The target is Head decoration protein, from Eubacteriales.

Target sequence: MSFIGAAQRGQAYAPGWFLANNGDCTRETRQIARAGAETGENGRKYVKTGTVYPANDETAEGVVYENVDVTTGDMPGSVVTKGEVYEDRLPVAITEAAKTALTGKGFTFKAAPAVTRPY

Starting binder, a 77-residue minibinder: SMYLVRKQAKRFFKRNGKFSENQRRIAIWAYEVINRLSDQGKFKKISEEKQEKVVKWVIADEMFTDEEILEILIKLQ

Modelled complex:
Amino acid sequence: MSFIGAAQRGQAYAPGWFLANNGDCTRETRQIARAGAETGENGRKYVKTGTVYPANDETAEGVVYENVDVTTGDMPGSVVTKGEVYEDRLPVAITEAAKTALTGKGFTFKAAPAVTRPY
Amino acid sequence: SMYLVRKQAKRFFKRNGKFSENQRRIAIWAYEVINRLSDQGKFKKISEEKQEKVVKWVIADEMFTDEEILEILIKLQ
């Protein structure tokens, strides 16, 4: 049985919310940098789910899968390295350079469908 | 904390059968949301049975936000 660590605490979106097919992606552990991370509630720093990794530019290698708490320094986190992405669900719009780099690594990008719930 | 969330999730998995790794991640997240919103006083306490119903909906859809979970919790309280 797999356990999800404290990195998911306070996450606003379900794991894989930005993925068009959550079950058909490749994920790898990568070192997630503290530099540039957003400060959230109670002064903790997070790299958010959907953040382009390692940077939102031509060096892009993937997309962060779940929030990573980097308050105390760089931390290991799960990164999607291949998959289908709803680009309009990323917290920061992906740049053309990053999109080109990721497309070359096996990513596809598309617009998220409209979602309604009957409840 | 995540200790209580993990305990709730284990009970949920025992009662409700097998789940994929992705479904288990989503269920644990959903329980974290329920507990976090309860700690913040965002909704009145609801039964474990109602919480399980919410978690089942969340893993069936996979595209929930914490705000959408709150909307359901308020309707069920």

Every structure here, and every gain, loss or tie in binding, is a computed estimate rather than a measurement; whether any of these designs really binds is unknown.

## Trial 1: Leu37, Glu62, Met63 and Phe64

The starting design is the first reference. The swap is Leu37Ala/Glu62Pro/Met63Ser/Phe64Trp. On the binder's helix 2, Leu37 has no lasting contact with the target. The other three share a loop: Glu62 only grazes target Ala14 and Asn22, Met63 packs against target Arg89 and Val115 while its backbone hydrogen-bonds to Arg117, and Phe64 lies on Arg117 and shares a backbone hydrogen bond with Ala14.

The variant is predicted to bind more tightly, and all four swaps enter the reference. Trp64 now covers target Arg117, Pro118 and Tyr119, while Pro62 and Ser63 both pack on target Trp17; the backbone bond from position 63 remains. A larger aromatic surface at 64 probably helps, but the binder also shifts its pose, and the four swaps cannot be separated.

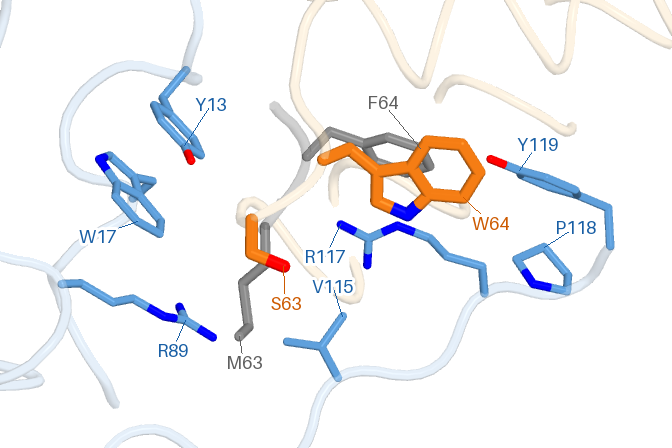
Binder swaps Phe64Trp and Met63Ser, with the old side chains in gray, the new ones in orange and target residues including Trp17, Arg117, Pro118 and Tyr119 in blue. Only one of the repeated predictions is pictured each time, with dashes for its possible hydrogen bonds; only those that persist from model to model count as bonds in the text.

## Trial 2: Asp66 and Glu68

The swap is Asp66Phe/Glu68Gly, at the start of helix 4. In the reference, Asp66 packs on target Ala12 and shares a backbone hydrogen bond with it. Glu68 forms a salt bridge with target Arg117.

This variant is predicted to bind more weakly, so the reference stands. Phe66 keeps the backbone bond but loses the packing on Ala12, and Gly68 touches nothing steadily. Glycine has no charge to offer Arg117, a likely part of the loss, although the pose shifts too.

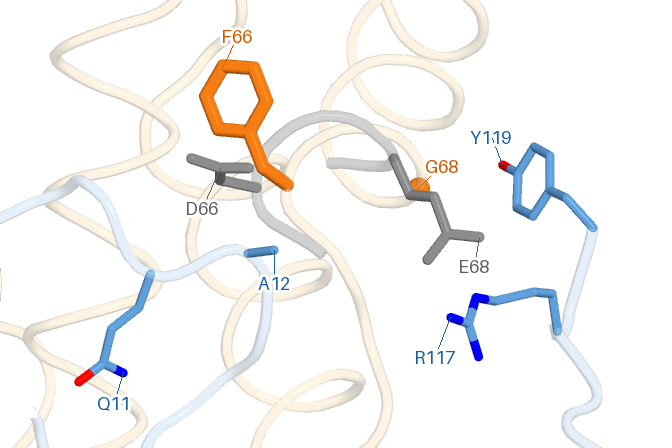
Binder swaps Asp66Phe and Glu68Gly near target residues Gln11, Ala12, Arg117 and Tyr119.

## Trial 3: Trp29, Glu32, Asp61 and Ile72

The swap is Trp29Phe/Glu32Ser/Asp61Pro/Ile72Tyr. Trp29, on helix 2, packs across target Ala12, Tyr13, Ala14 and Pro15. Glu32, one turn along, has no steady partner. Asp61, in the loop, forms a salt bridge with target Arg117, and Ile72, on helix 4, packs on target Tyr119.

Binding is predicted to diminish greatly, and none of the swaps is kept. The model cannot place this variant reliably, so its new contacts cannot be read. Proline cannot supply the negative charge that Asp61 offered Arg117, which may contribute, but no single swap can be blamed.

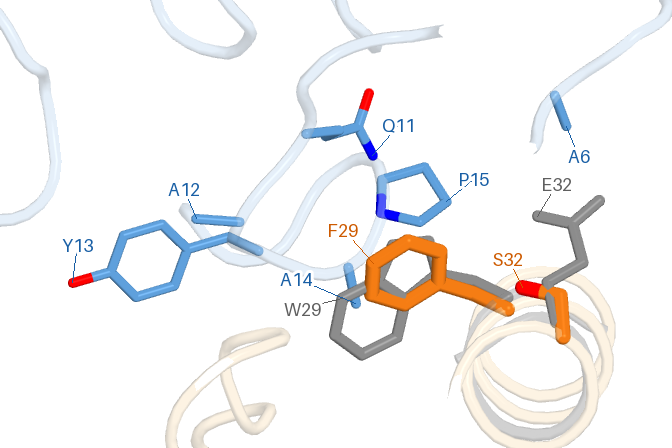
Binder swaps Trp29Phe and Glu32Ser, laid onto the earlier design's pose, near target residues Ala12, Tyr13, Ala14 and Pro15.

## Trial 4: Trp29 and Ser63

The swap is Trp29Tyr/Ser63Ile. Trp29 has the same four target neighbors as before. Ser63 packs on target Trp17, and its backbone hydrogen-bonds to Arg117.

The pair is predicted to bind more weakly than the reference, which is unchanged. Tyr29 still packs on target Tyr13, Ala14 and Pro15, and its side chain hydrogen-bonds to the backbone of Ala12. Ile63 leaves Trp17 for Arg89 and Val115, its backbone bond to Arg117 disappears, and so does the salt bridge from the binder's Asp61 to Arg117. Losing that charge pair probably costs more than the new contacts return.

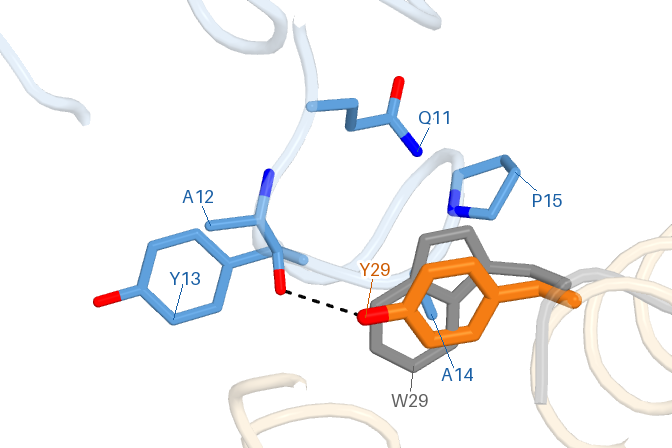
Binder swap Trp29Tyr beside target residues Gln11, Ala12, Tyr13, Ala14 and Pro15.

## Trial 5: Asp61 and Lys75

The swap is Asp61Tyr/Lys75Arg. Asp61 holds its salt bridge with target Arg117; Lys75, near the end of helix 4, packs on target Tyr119.

The prediction is for much weaker binding, and the reference does not change. Again the variant has no dependable pose, so its contacts remain unknown. Tyrosine carries no negative charge to pair with Arg117, a plausible cause, whereas Lys75Arg keeps the charge at its own position.

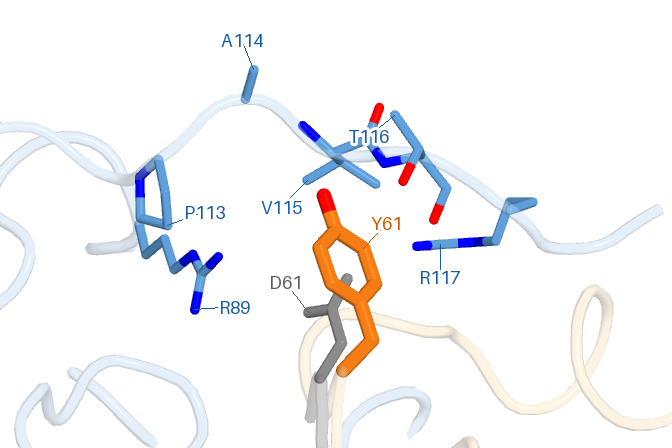
Binder swap Asp61Tyr, laid onto the earlier design's pose, near target residues Arg89, Val115, Thr116 and Arg117.

## Trial 6: Trp29, Arg36, Ser63 and Trp64

The swap is Trp29Asp/Arg36Lys/Ser63Met/Trp64Ala. Trp29 packs on target residues 12 to 15, and Trp64 on Arg117, Pro118 and Tyr119. Ser63 touches Trp17 and bonds to Arg117 through its backbone. Arg36, on helix 2, just brushes target Ala7.

Together these swaps are predicted to diminish binding severely, and all are dropped. No trustworthy pose emerges. Two broad aromatic surfaces are removed at once, one of them replaced by a charge, which likely accounts for much of the loss; the shares are unknown.

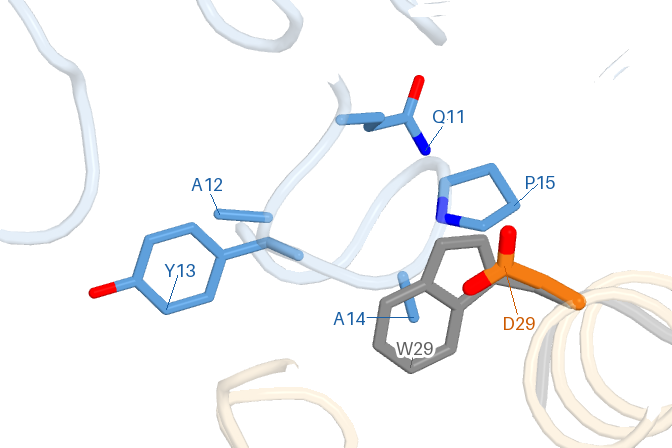
Binder swap Trp29Asp, laid onto the earlier design's pose, near target residues Ala12, Tyr13, Ala14 and Pro15.

## Trial 7: Glu68 and Lys75

The swap is Glu68Leu/Lys75Pro, both on helix 4. Glu68 pairs with target Arg117, and Lys75 packs on target Tyr119.

The variant is predicted to bind more weakly, leaving the reference in place. Leu68 makes only marginal contact with target Val115, and Pro75 has no steady contact. The pose moves: the binder's Glu71 picks up a salt bridge with Arg117, but Asp61 loses its own, and Pro62 and Ser63 come away from Trp17. An uncharged leucine is probably a poor answer to Arg117, though Lys75Pro may matter as well.

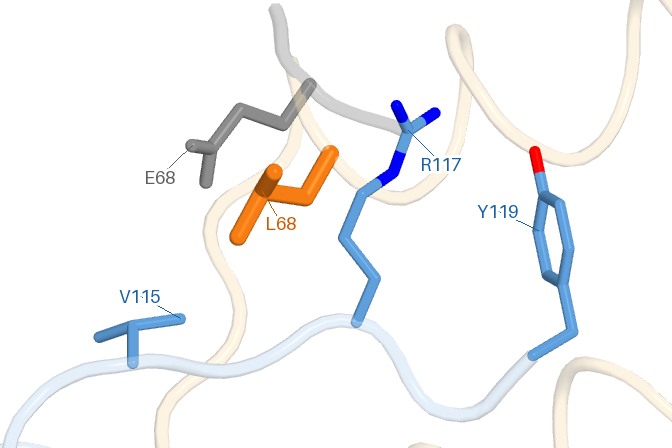
Binder swap Glu68Leu near target residues Val115, Arg117 and Tyr119.

## Trial 8: Met2, Arg25, Glu71 and Lys75

The swap is Met2Gln/Arg25Tyr/Glu71Lys/Lys75Arg. Met2, on helix 1, has no steady target contact. Arg25, on helix 2, forms a salt bridge with target Glu66 but sits close to the like-charged Arg27. Glu71 scarcely meets target Tyr119, on which Lys75 packs.

Predicted binding is about level with the reference, which is retained. Tyr25 packs on target Tyr65, Arg75 still packs on Tyr119, and Gln2 and Lys71 find no lasting partner. Aromatic contact at 25 may offset the lost salt bridge.

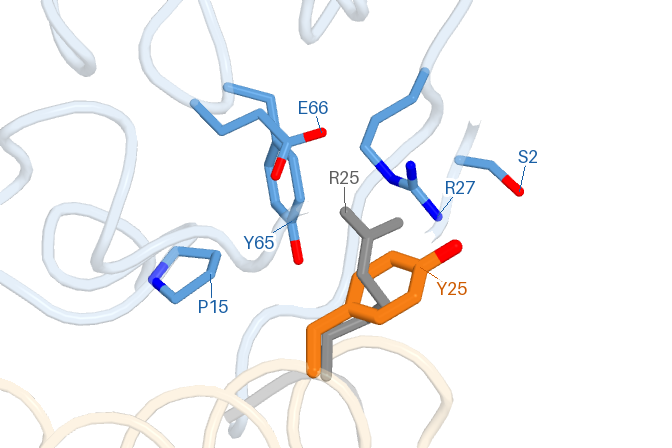
Binder swap Arg25Tyr near target residues Pro15, Arg27, Tyr65 and Glu66.

## Trial 9: Thr65 and Asp66

The swap is Thr65Ser/Asp66Ser, where the loop meets helix 4. Thr65 packs on target Tyr13. Asp66 packs on target Ala12 and shares a backbone hydrogen bond with it.

This pair is predicted to boost binding, and both serines join the reference. They keep every contact their predecessors made. Elsewhere, the binder's Arg25 now packs on target Tyr65, and Trp29 hydrogen-bonds to the backbone of Gln11. The direct contacts do not explain the gain, and the two swaps remain unseparated.

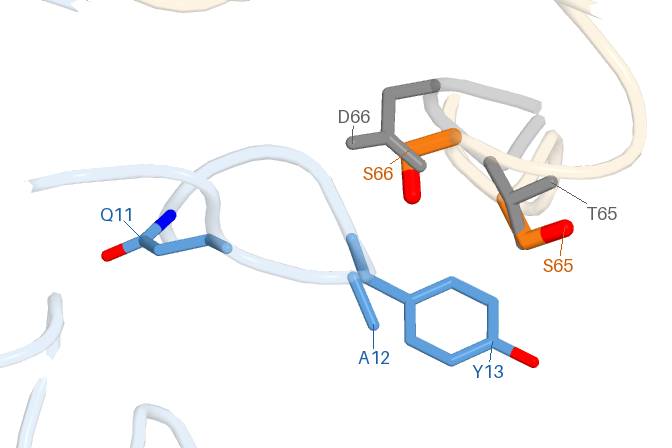
Binder swaps Asp66Ser and Thr65Ser near target residues Gln11, Ala12 and Tyr13.

## Trial 10: Gln23 and Ser63

The swap is Gln23Leu/Ser63Val. Gln23, on helix 2, packs on target Asn22. Ser63 packs on target Trp17 and hydrogen-bonds to Arg117.

The variant is predicted to bind more weakly, so neither swap is carried forward. Leu23 loses its steady contact. Val63 turns to target Arg89 and Val115, and the Asp61 salt bridge with Arg117 is lost as the pose shifts. Valine's side chain cannot hydrogen-bond as serine's can, which may hurt here.

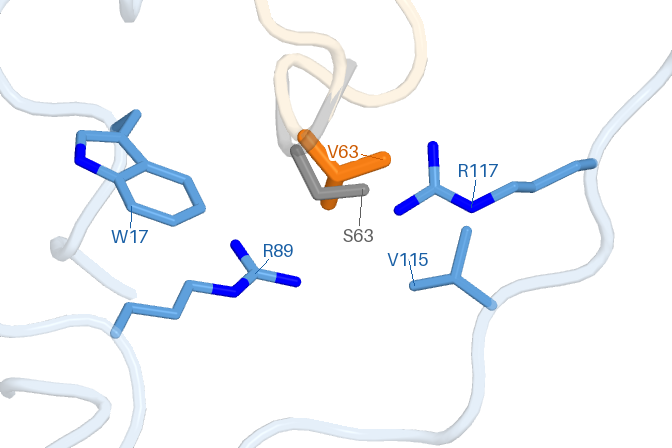
Binder swap Ser63Val near target residues Trp17, Arg89, Val115 and Arg117.

## Trial 11: Ser38, Trp57, Ser66 and Glu67

The swap is Ser38Ala/Trp57Ala/Ser66Asp/Glu67Asp. Ser38 and Glu67 have no steady target contacts. Trp57, on helix 3, packs on target Pro118, and Ser66 holds Ala12 by packing and a backbone bond.

Binding is predicted to be essentially unchanged, and the reference stays as it was. Asp66 repeats both contacts of Ser66, while Ala57 merely skims Pro118 and Tyr119. Position 66 apparently accepts either small polar residue, and Trp57 seems to contribute little, unless another swap masks its loss.

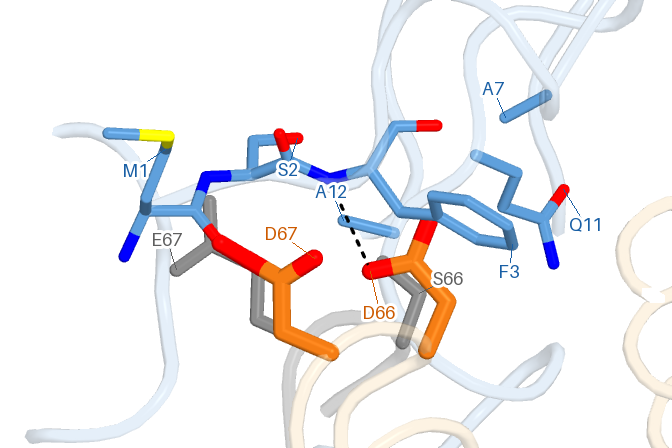
Binder swaps Ser66Asp and Glu67Asp near target residues Ser2, Phe3, Gln11 and Ala12.

## Trial 12: Arg36 and Glu67

The swap is Arg36Ala/Glu67Asp. Arg36 now packs on target Ala7, hydrogen-bonds to its backbone and forms a salt bridge with target Glu41. Glu67 has no steady contact.

Despite those contacts, the variant is predicted to bind more tightly, and both swaps enter the reference. Ala36 packs on target Ile4, as does the binder's Gln40, and Asp67 hydrogen-bonds to target Ser2. A small nonpolar residue plausibly suits the neighborhood of Ile4, but Asp67 may share in the gain.

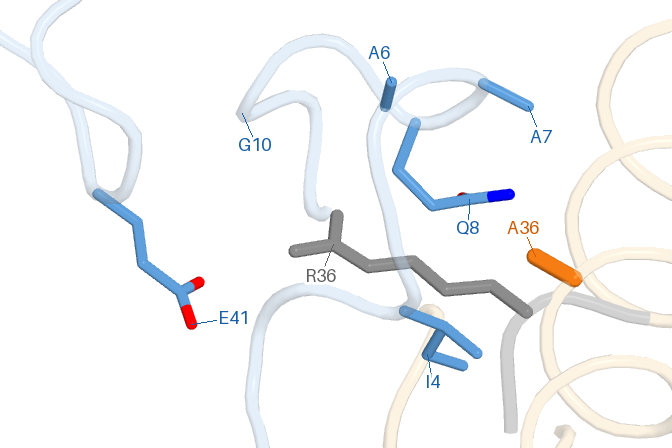
Binder swap Arg36Ala near target residues Ile4, Ala7, Gln8 and Glu41.

## Trial 13: Arg25, Glu32, Ser63 and Ile72

The swap is Arg25Met/Glu32Trp/Ser63Val/Ile72Val. Arg25 packs on target Pro15 and pairs with Glu66; Glu32 lightly touches Gln8. Ser63 packs on Trp17 and hydrogen-bonds to Arg117, and Ile72 packs on Tyr119.

Binding is predicted to fall sharply, and the reference remains. Met25 packs on target Tyr65, Trp32 on Ile4 and Gln8, and Val72 still on Tyr119. Val63 again faces Arg89 and Val115, and Asp61 again loses Arg117. The weakened charge pairing, at Glu66 as well as Arg117, is a likely factor among several.

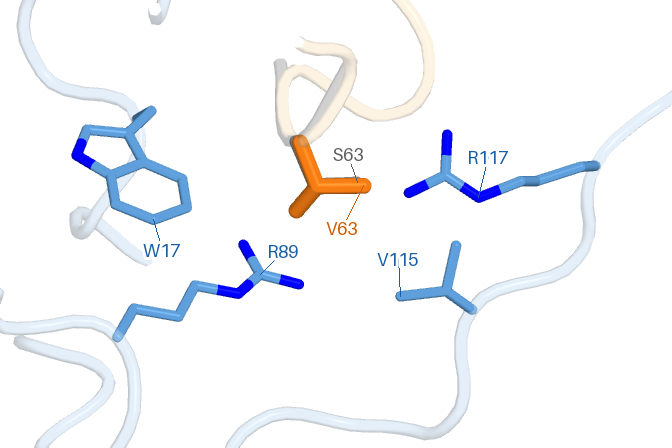
Binder swap Ser63Val, in a different combination, near target residues Trp17, Arg89, Val115 and Arg117.

## Trial 14: Leu4 and Glu52

The swap is Leu4Ile/Glu52Gln, on helices 1 and 3. Neither old residue has a steady target contact.

Predicted binding barely moves, and the reference is kept. The new residues also stay clear of the target. Small rearrangements appear elsewhere, with the binder's Gln40 moving from target Ile4 to Phe3. Little change is expected when neither site meets the target.

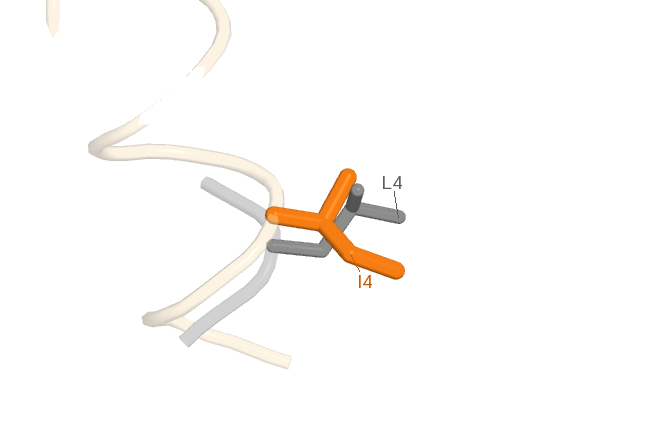
Binder swap Leu4Ile, with no target residue close enough to be drawn.

## Trial 15: Glu21, Asn22, Ser38 and Glu52

The swap is Glu21Ile/Asn22His/Ser38Ala/Glu52Gln. Glu21, at the start of helix 2, forms a salt bridge with target Arg27. Asn22 packs on target Gly23, hydrogen-bonds to its backbone, and also bonds to Arg27 and Tyr65. Ser38 and Glu52 have no steady contacts.

The variant is predicted to bind more tightly, and all four swaps are carried forward. His22 packs on target Gly16, Gly23 and Tyr65, keeping a hydrogen bond to Tyr65, while Ile21 just reaches Arg27. Histidine's larger aromatic ring probably suits this site, perhaps enough to outweigh the lost salt bridge.

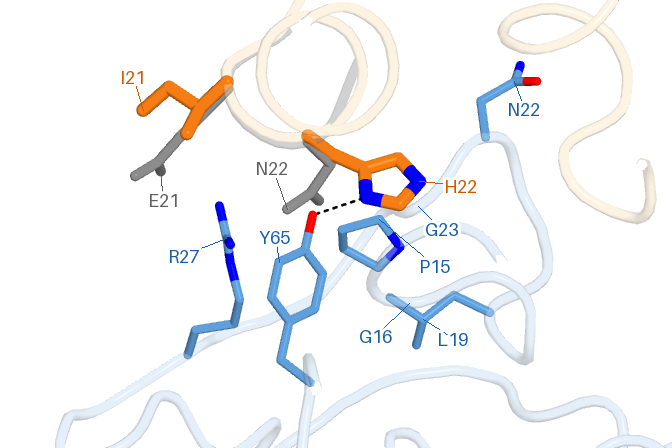
Binder swaps Asn22His and Glu21Ile near target residues Gly16, Gly23, Arg27 and Tyr65.

## Trial 16: His22 and Ala36

The swap is His22Asn/Ala36Arg, restoring two earlier residues. His22 packs on target Gly16, Gly23 and Tyr65 and hydrogen-bonds to Tyr65. Ala36 has no steady contact in this reference.

The double swap is predicted to bind more weakly, and the reference is unchanged. Asn22 regains hydrogen bonds to Arg27 and the Gly23 backbone, but packs only on Tyr65. Arg36 hardly touches target Arg9 and Gly10. The smaller packing surface at 22 may be the cost, though Arg36, near a like charge, could also contribute.

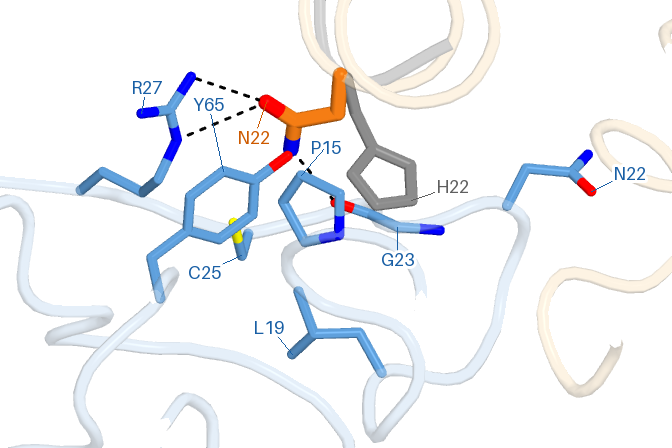
Binder swap His22Asn near target residues Gly23, Arg27 and Tyr65.

## The best design and its lessons

The reference left after trial 16, first reached in trial 15, is the best design overall. It is predicted to bind far more tightly than the starting design.

Best binder sequence: SMYLVRKQAKRFFKRNGKFSIHQRRIAIWAYEVINAAADQGKFKKISEEKQQKVVKWVIADPSWSSDEILEILIKLQ

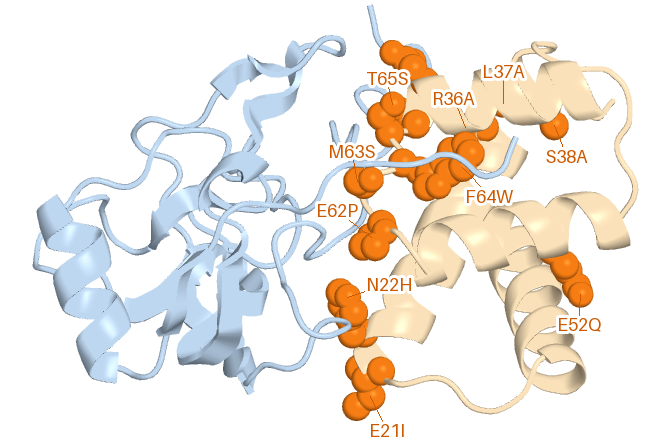
The whole complex, with the target in pale blue, the binder in pale orange and the side chains that differ from the start as orange spheres.

The predictions favor a binder that meets target residues 12 to 15 with a broad aromatic at position 29. Tryptophan is the safest choice there: phenylalanine, tyrosine and aspartate all appear in weaker variants, always alongside other swaps. Tryptophan at 64 likewise suits Arg117, Pro118 and Tyr119, and histidine at 22 suits the patch around Gly16, Gly23 and Tyr65.

Target Arg117 appears to want negative charge, from Asp61 and Glu68. Uncharged replacements at either position accompany every loss tested there. Serine at 63 fits beside Trp17, whereas isoleucine, methionine and valine occur only in weaker combinations. At 66, serine and aspartate both seem acceptable, while phenylalanine looks unfavorable.

Other positions give more latitude. Alanine at 36 looks preferable to arginine, even though arginine can make more polar contacts. Arg25 can apparently give way to tyrosine, and Lys75 to arginine in one setting, but proline at 75 is best avoided. Because nearly every trial combines swaps, these are preferences to test one at a time, not settled rules.